# Side-chain swaps in a minibinder against a cyanobacterial signal peptidase

The starting design is an 86-residue helical minibinder that sits against a helix near the N-terminus of its target, an S26 family signal peptidase from Cyanobacteriota. All structures and binding outcomes here are computed predictions, not assay measurements.

Target sequence: MGEQGEPFNKSIPKTGWSEYLQWFLGERRRFVVREMSMVPTLMPGDTVLAEMGAVVRLGDIAIASHPTKPDVLLIKRVQEIFYDGGVYLISDNVKELSARDSRHFGVIHADQILGRVTSYLASASASEYSLH

Starting design: MSPADREAARELVRRVRRLKRRFRRERGGEDPEDAASFAADLDRLMRLIRTGAMSMRRSRRTHRFVRGLIDGEDPFALFPEDFEYD

Backbone model:
Amino acid sequence: MGEQGEPFNKSIPKTGWSEYLQWFLGERRRFVVREMSMVPTLMPGDTVLAEMGAVVRLGDIAIASHPTKPDVLLIKRVQEIFYDGGVYLISDNVKELSARDSRHFGVIHADQILGRVTSYLASASASEYSLH
Amino acid sequence: MSPADREAARELVRRVRRLKRRFRRERGGEDPEDAASFAADLDRLMRLIRTGAMSMRRSRRTHRFVRGLIDGEDPFALFPEDFEYD
Repeated sequence: MGEQGEPFNKSIPKTGWSEYLQWFLGERRRFVVREMSMVPTLMPGDTVLAEMGAVVRLGDIAIASHPTKPDVLLIKRVQEIFYDGGVYLISDNVKELSARDSRHFGVIHADQILGRVTSYLASASASEYSLH
Repeated sequence: MSPADREAARELVRRVRRLKRRFRRERGGEDPEDAASFAADLDRLMRLIRTGAMSMRRSRRTHRFVRGLIDGEDPFALFPEDFEYD
């Protein structure tokens, strides 16, 4: 039995065999982390698997549409969920001086929450994923 | 479905069943929830193969995926461009 994490910084498990198979079967979608906002929880170059359409809960890591940049996807921690389904998203990276999360753009509408991150795998390839 | 295709499907099912047994033996105690989910998903995969609900391309990908898992390969390395397929 492992130790539990904090409510806002729940660890996500490393991708297990079930997650690989579910991804292959179309039940998970694969994304590559490109930004520093979730350091140290997720590093640039990491692969995450997400369950699309899933209901998010406090402490989950969500995939969301950026509220003002429609082609941009966000990977952020769910800090608060409101009665209308709106979500307050926060970056895990405490060294991030310019907050690019709900501290700047406010609550994300429920329809902008696309999925829930279910597992991660650190990249074995350093050259393609070390630029961020 | 031709007799050759049916035999290929039966062979793939046998390989998936072998993967299921090997995984339970080698990894079943490490993470019981993952092990149970994996076993259920492999049963689902075997049903898809048996029903012939797979295209030729998907069948080849499934064979490659199962072979890779049996051989201990990283699934993400087997399909580096899968962003084009959900």

The target helix presents a hydrophobic face of Trp17, Tyr20, Leu21, Trp23 and Phe24, which the binder covers with side chains including Phe23, Phe38, Phe65 and Leu69. Binder Asp34 hydrogen-bonds to the backbone at the start of this helix, while Phe76, in a binder loop, reaches between the helix and the neighbouring strands. Each round modifies the best design so far, called the parent sequence.

## Round 1: Phe76 to Val

Swapping Phe76 to Val seems to diminish predicted affinity. The phenylalanine contacts target Tyr20, Trp23, Arg30, Thr47, Leu49 and Leu121, whereas the variant cannot be placed reliably. Valine is probably too short to span helix and strands, and Phe76 stays.

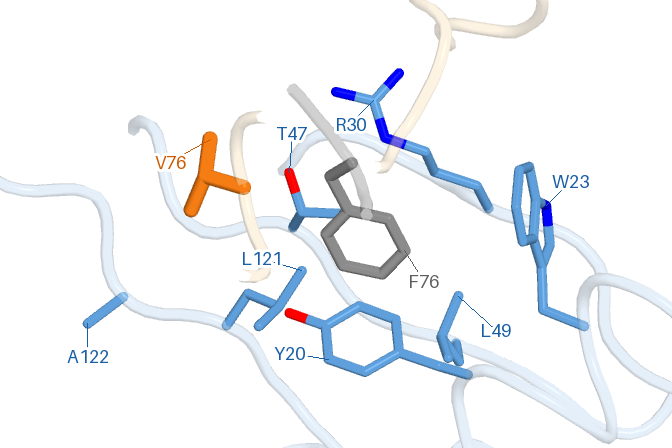
Phe76 to Val, with the old side chain gray, the new one orange, and target residues including Tyr20, Trp23 and Arg30 blue. Each close-up shows one of several predicted models, with close polar atoms joined by dashes; the description keeps to bonds found in a majority of the models.

## Round 2: Ala77 to Asp

On a first computed look, Ala77 to Asp seems binding-neutral. Neither side chain keeps a steady contact with the target, which may explain why this loop position tolerates a charge. The parent sequence is unchanged.

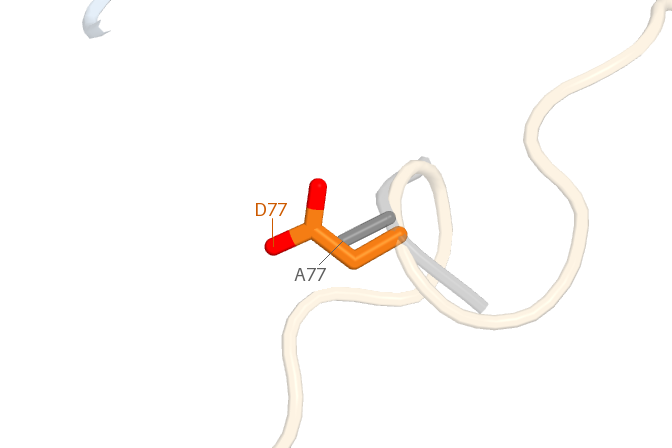
Ala77 to Asp, with no target residue near enough to draw.

## Round 3: Phe23 to Ile and Leu69 to Phe

The variant with Phe23 to Ile and Leu69 to Phe is a weaker predicted binder than the parent sequence. Both original residues lie against target Trp17, and the new pose is uncertain. The discarded replacements are still hydrophobic, so shape may matter here, although neither can be blamed individually.

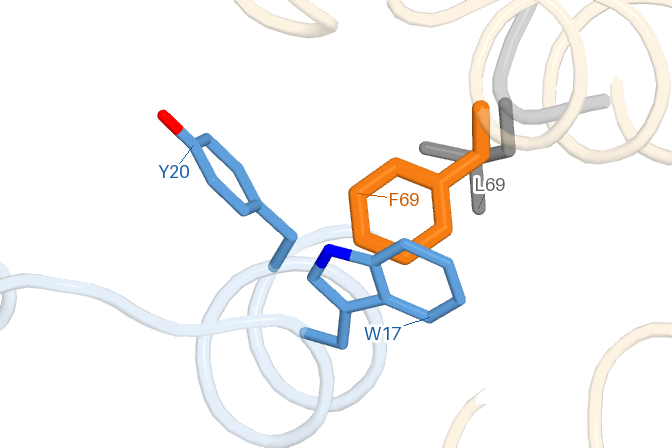
Leu69 to Phe beside target Trp17 and Tyr20.

## Round 4: Leu45 to Trp and Phe83 to Leu

With Leu45 to Trp and Phe83 to Leu in place, the binder is predicted to outperform the parent sequence by a wide margin. Leu45 grazes target Leu21 and Leu25, and Phe83 rests on target Arg30, yet neither replacement makes a steady contact.

Elsewhere, binder Glu30 and Asp31 gain contact with target Trp17, and binder Phe65 with target Tyr20, while binder Asp41 and Leu42 ease away from target Leu21. The binder may have settled differently on the helix, but the contacts do not reveal which swap is responsible. Both are carried forward.

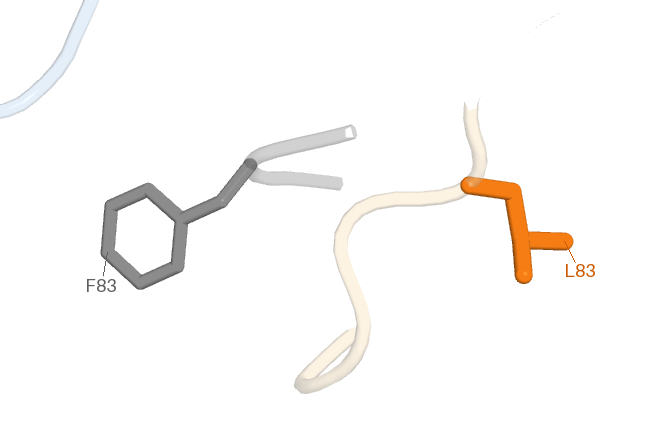
Phe83 to Leu, with the old binder laid onto the new pose and no target residue near enough to draw.

## Round 5: Thr62 to Trp and Leu69 to Ser

Together, Thr62 to Trp and Leu69 to Ser seem to diminish predicted affinity sharply. Thr62 normally meets target Phe24, and Leu69 covers target Trp17 and Tyr20, but the variant has no dependable pose. Crowding by tryptophan or lost hydrophobic cover with serine could be responsible, and neither is kept.

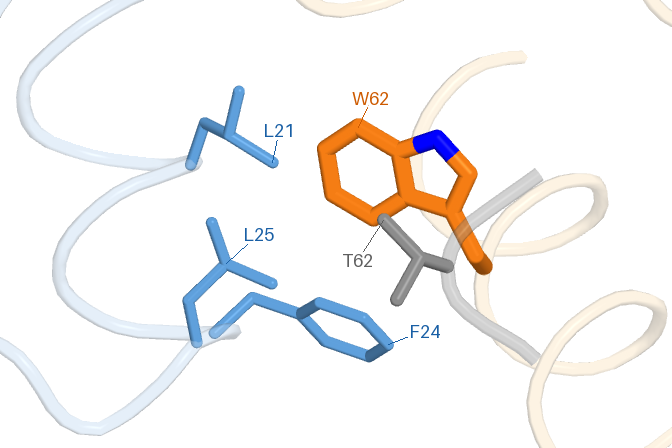
Thr62 to Trp near target Leu21, Phe24 and Leu25.

## Round 6: Asp34 to Asn and Phe79 to Ser

A look at Asp34 to Asn with Phe79 to Ser suggests severe harm to modelled binding. Asp34 hydrogen-bonds to the backbone of target Trp17 and Ser18, and Phe79 leans on target Phe24; the variant's placement is unresolved. A carboxylate suits the exposed amides at a helix start, and serine offers little to an aromatic ring, so either loss might matter. Both swaps are dropped.

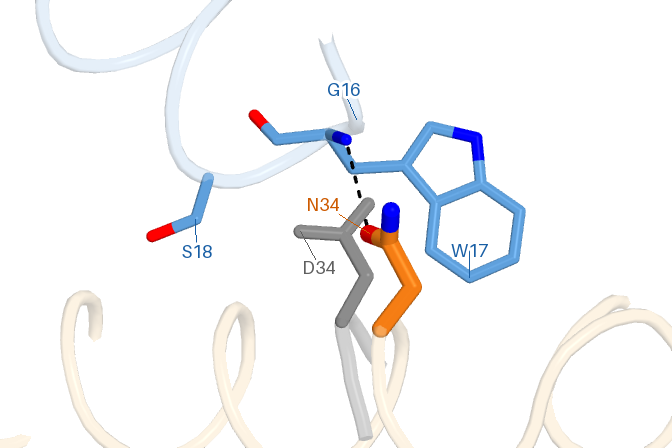
Asp34 to Asn beside target Gly16, Trp17 and Ser18.

## Round 7: Ser37 to Asp

The Ser37 to Asp variant is predicted to bind more weakly than the parent sequence. Either residue only brushes target Ser18. Binder Leu42 and Trp45 gain packing, but binder Arg58 loses its hydrogen bond to the target Leu25 backbone, and binder Phe65 leaves target Trp23. Added negative charge one turn from binder Asp34 may be unfavourable, and Ser37 stays.

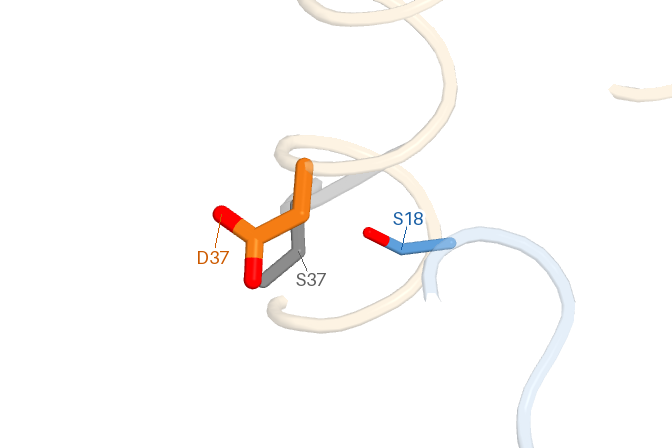
Ser37 to Asp next to target Ser18.

## Round 8: Leu42 to Ile and Tyr85 to Gln

With Leu42 to Ile and Tyr85 to Gln in place, the binder is expected to match the parent sequence. Position 42 skims target Leu21 in both forms, and Gln85 just reaches target Arg30, whereas Tyr85 has no steady partner. Both positions appear peripheral, and the swaps are not adopted.

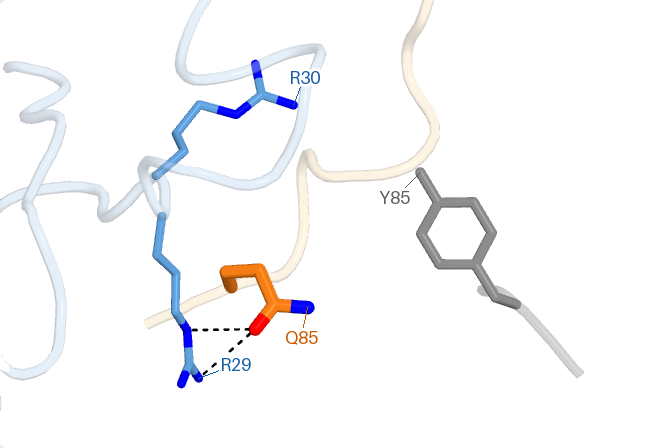
Tyr85 to Gln near target Arg29 and Arg30, with the old binder laid onto the new pose.

## Round 9: Asp41 to Leu

Asp41 to Leu seems to enhance predicted affinity. Aspartate hydrogen-bonds to target Ser18 and Gln22, whereas leucine packs against both and against target Leu21. Binder Asp34 and the backbone of binder Phe38 also form new hydrogen bonds to Ser18. Leucine plausibly extends the hydrophobic surface while its neighbours satisfy the serine, and it joins the parent sequence.

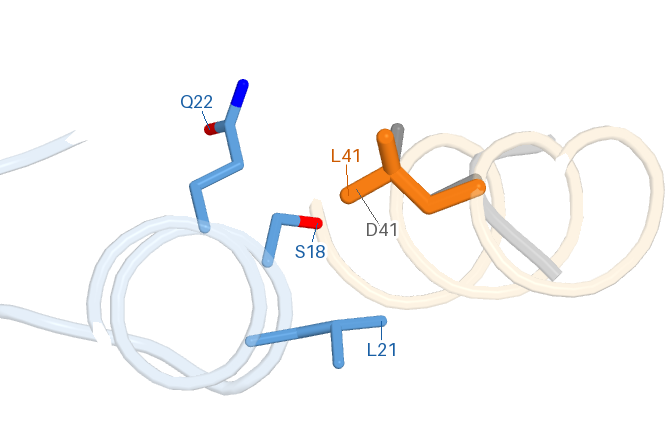
Asp41 to Leu among target Ser18, Leu21 and Gln22.

## Round 10: Arg27 to His and Ile70 to Leu

In the computed comparison, Arg27 to His with Ile70 to Leu seems binding-neutral. Histidine preserves arginine's contact with target Trp17, and Leu70 reaches that ring where isoleucine does not, but binder Glu30 and Asp31 withdraw from it. Binder Asp82 gains a salt bridge to target Arg30. Gains and losses may cancel, and the parent sequence stands.

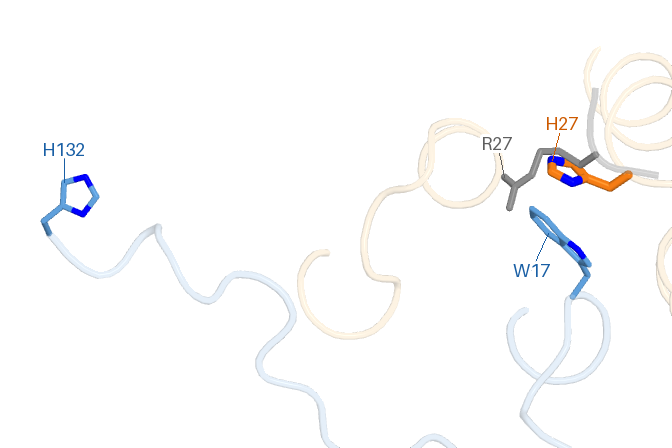
Arg27 to His near target Trp17 and His132.

## Round 11: Ser37 to Asp and Ile70 to Leu

The variant combining Ser37 to Asp and Ile70 to Leu is a weaker modelled binder than the parent sequence. Position 37 still only grazes target Ser18, position 70 has no steady contact before or after, and binder Glu30 and Asp31 lose target Trp17. The result agrees with round 7 without isolating the aspartate, and the pair is set aside.

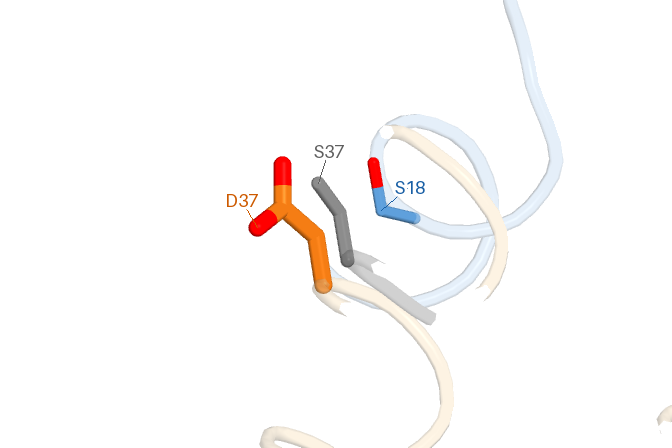
Ser37 to Asp alongside target Ser18.

## Round 12: Phe76 to Tyr and Tyr85 to Gln

With Phe76 to Tyr and Tyr85 to Gln in place, the binder is predicted to outperform the parent sequence. Tyr76 retains phenylalanine's contacts with target Tyr20, Trp23, Arg30, Thr47 and Leu121. Gln85 gives up tyrosine's packing and hydrogen bond at target Gly26, and binder Pro80 loses a backbone hydrogen bond to target Arg30. These contacts do not explain the gain, but both swaps are carried forward.

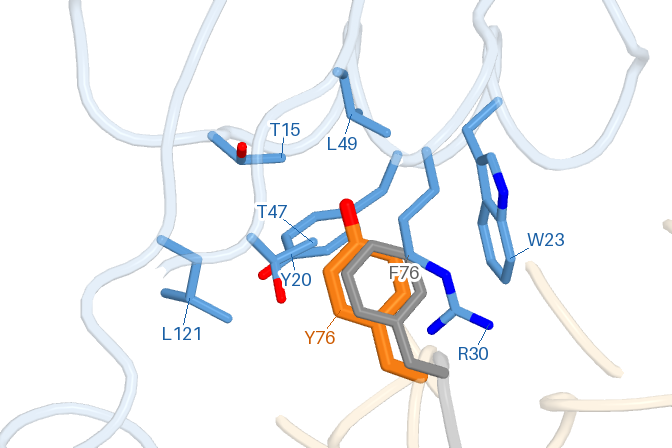
Phe76 to Tyr among target residues including Tyr20, Trp23, Arg30 and Thr47.

## Round 13: Tyr76 to Phe

Reverting Tyr76 to Phe seems to diminish computed affinity. The ring loses target Thr47 but keeps its other partners. Because Gln85 remains, this comparison isolates the tyrosine hydroxyl, which may suit the polar edge formed by target Arg30 and Thr47, although no hydrogen bond is evident. Tyr76 is retained.

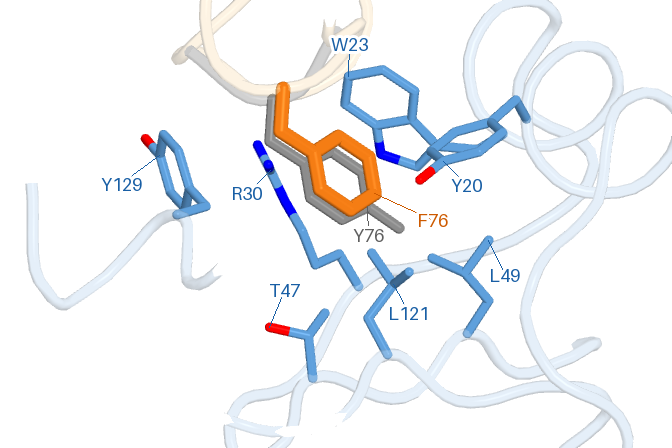
Tyr76 to Phe among target residues including Tyr20, Trp23, Thr47 and Leu121.

## Round 14: Phe23 to Val and Pro75 to Ser

On evaluation, Phe23 to Val with Pro75 to Ser seems to hurt predicted binding greatly. Phe23 lies against target Trp17 and Pro75 against target Tyr20, and no trustworthy pose emerges without them. Reduced cover of these rings or a looser binder loop could account for this. Neither swap is kept.

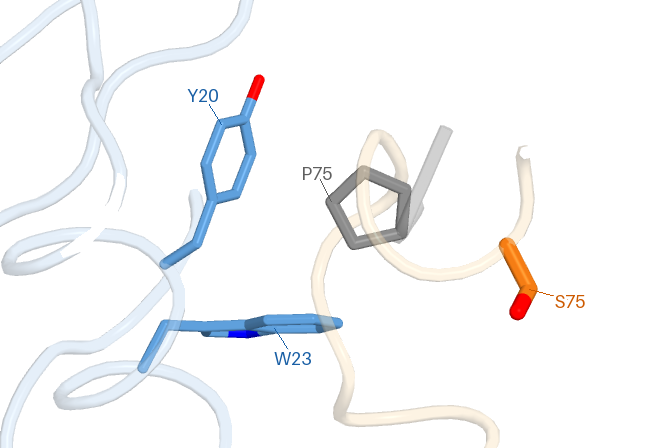
Pro75 to Ser near target Tyr20 and Trp23, with the variant laid onto the earlier design's pose.

## Round 15: Glu30 to Val and Leu69 to Lys

The variant with Glu30 to Val and Leu69 to Lys is predicted to bind far more weakly than the parent sequence. Both original residues contact target Trp17, Leu69 also meets target Tyr20, and the variant cannot be positioned with confidence. Burying lysine's charge is a plausible cost, though valine may contribute. Both are discarded.

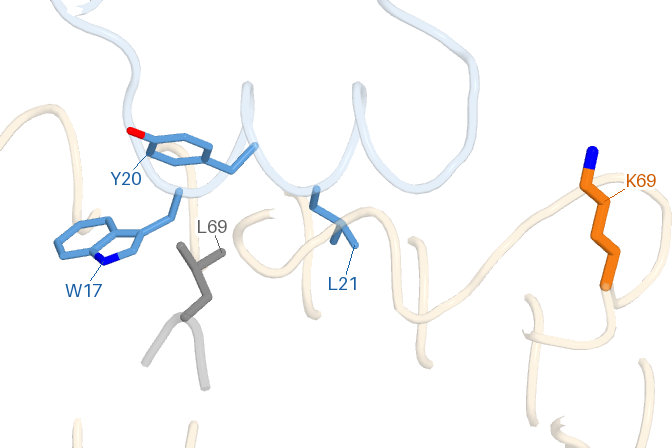
Leu69 to Lys near target Trp17, Tyr20 and Leu21, with the variant laid onto the earlier design's pose.

## Round 16: Ile70 to Leu

With Ile70 to Leu alone, the binder is expected to underperform the parent sequence. Leucine adds a contact with target Trp17, while binder Glu30 and Asp31 lose theirs. The same exchange accompanies a neutral result in round 10, so its cost may depend on His27 or the different parent sequence. Ile70 stays.

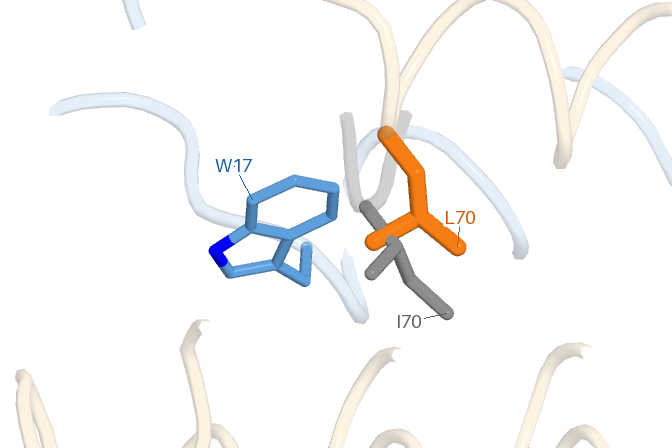
Ile70 to Leu beside target Trp17.

## The resulting design and the target's preferences

The best design comes from round 12 and carries Asp41 to Leu, Leu45 to Trp, Phe76 to Tyr, Phe83 to Leu and Tyr85 to Gln. Its interface is confidently modelled, and its predicted binding is far better than that of the starting design.

Final design: MSPADREAARELVRRVRRLKRRFRRERGGEDPEDAASFAALLDRWMRLIRTGAMSMRRSRRTHRFVRGLIDGEDPYALFPEDLEQD

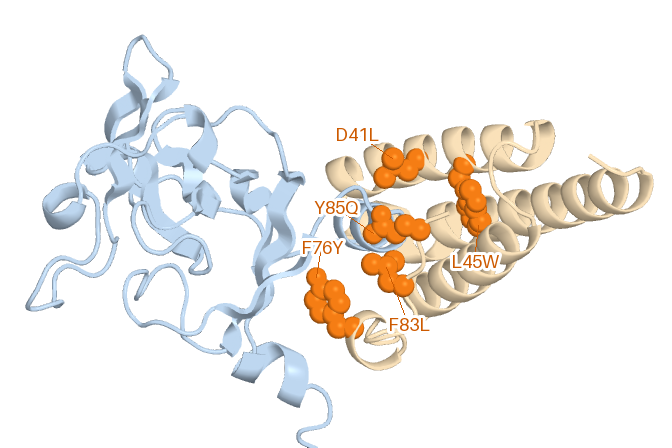
The whole final complex, with the target pale blue, the binder pale orange and side chains that differ from the start as orange spheres.

The predictions favour broad hydrophobic cover of the target helix. Binder Phe23, Phe38 and Leu69 surround target Trp17, joined by binder Arg27, Glu30 and Asp31. Binder Phe65 and Pro75 meet target Tyr20, and binder Thr62, Phe79 and Leu83 meet target Phe24. Binder Asp34 appears to cap the helix with its carboxylate.

The clearest individual preferences in the binder are for leucine over aspartate at position 41 and for an aromatic ring at 76, preferably tyrosine. Trp45 and Leu83 are supported only as a pair. The predictions disfavour valine at 76, aspartate at 37 and, on its own, leucine at 70. With less certainty, because the evidence comes from paired swaps, they also argue against shrinking Phe23, disturbing Asp34, Pro75 or Phe79, and replacing Leu69 with a bulkier, polar or charged side chain.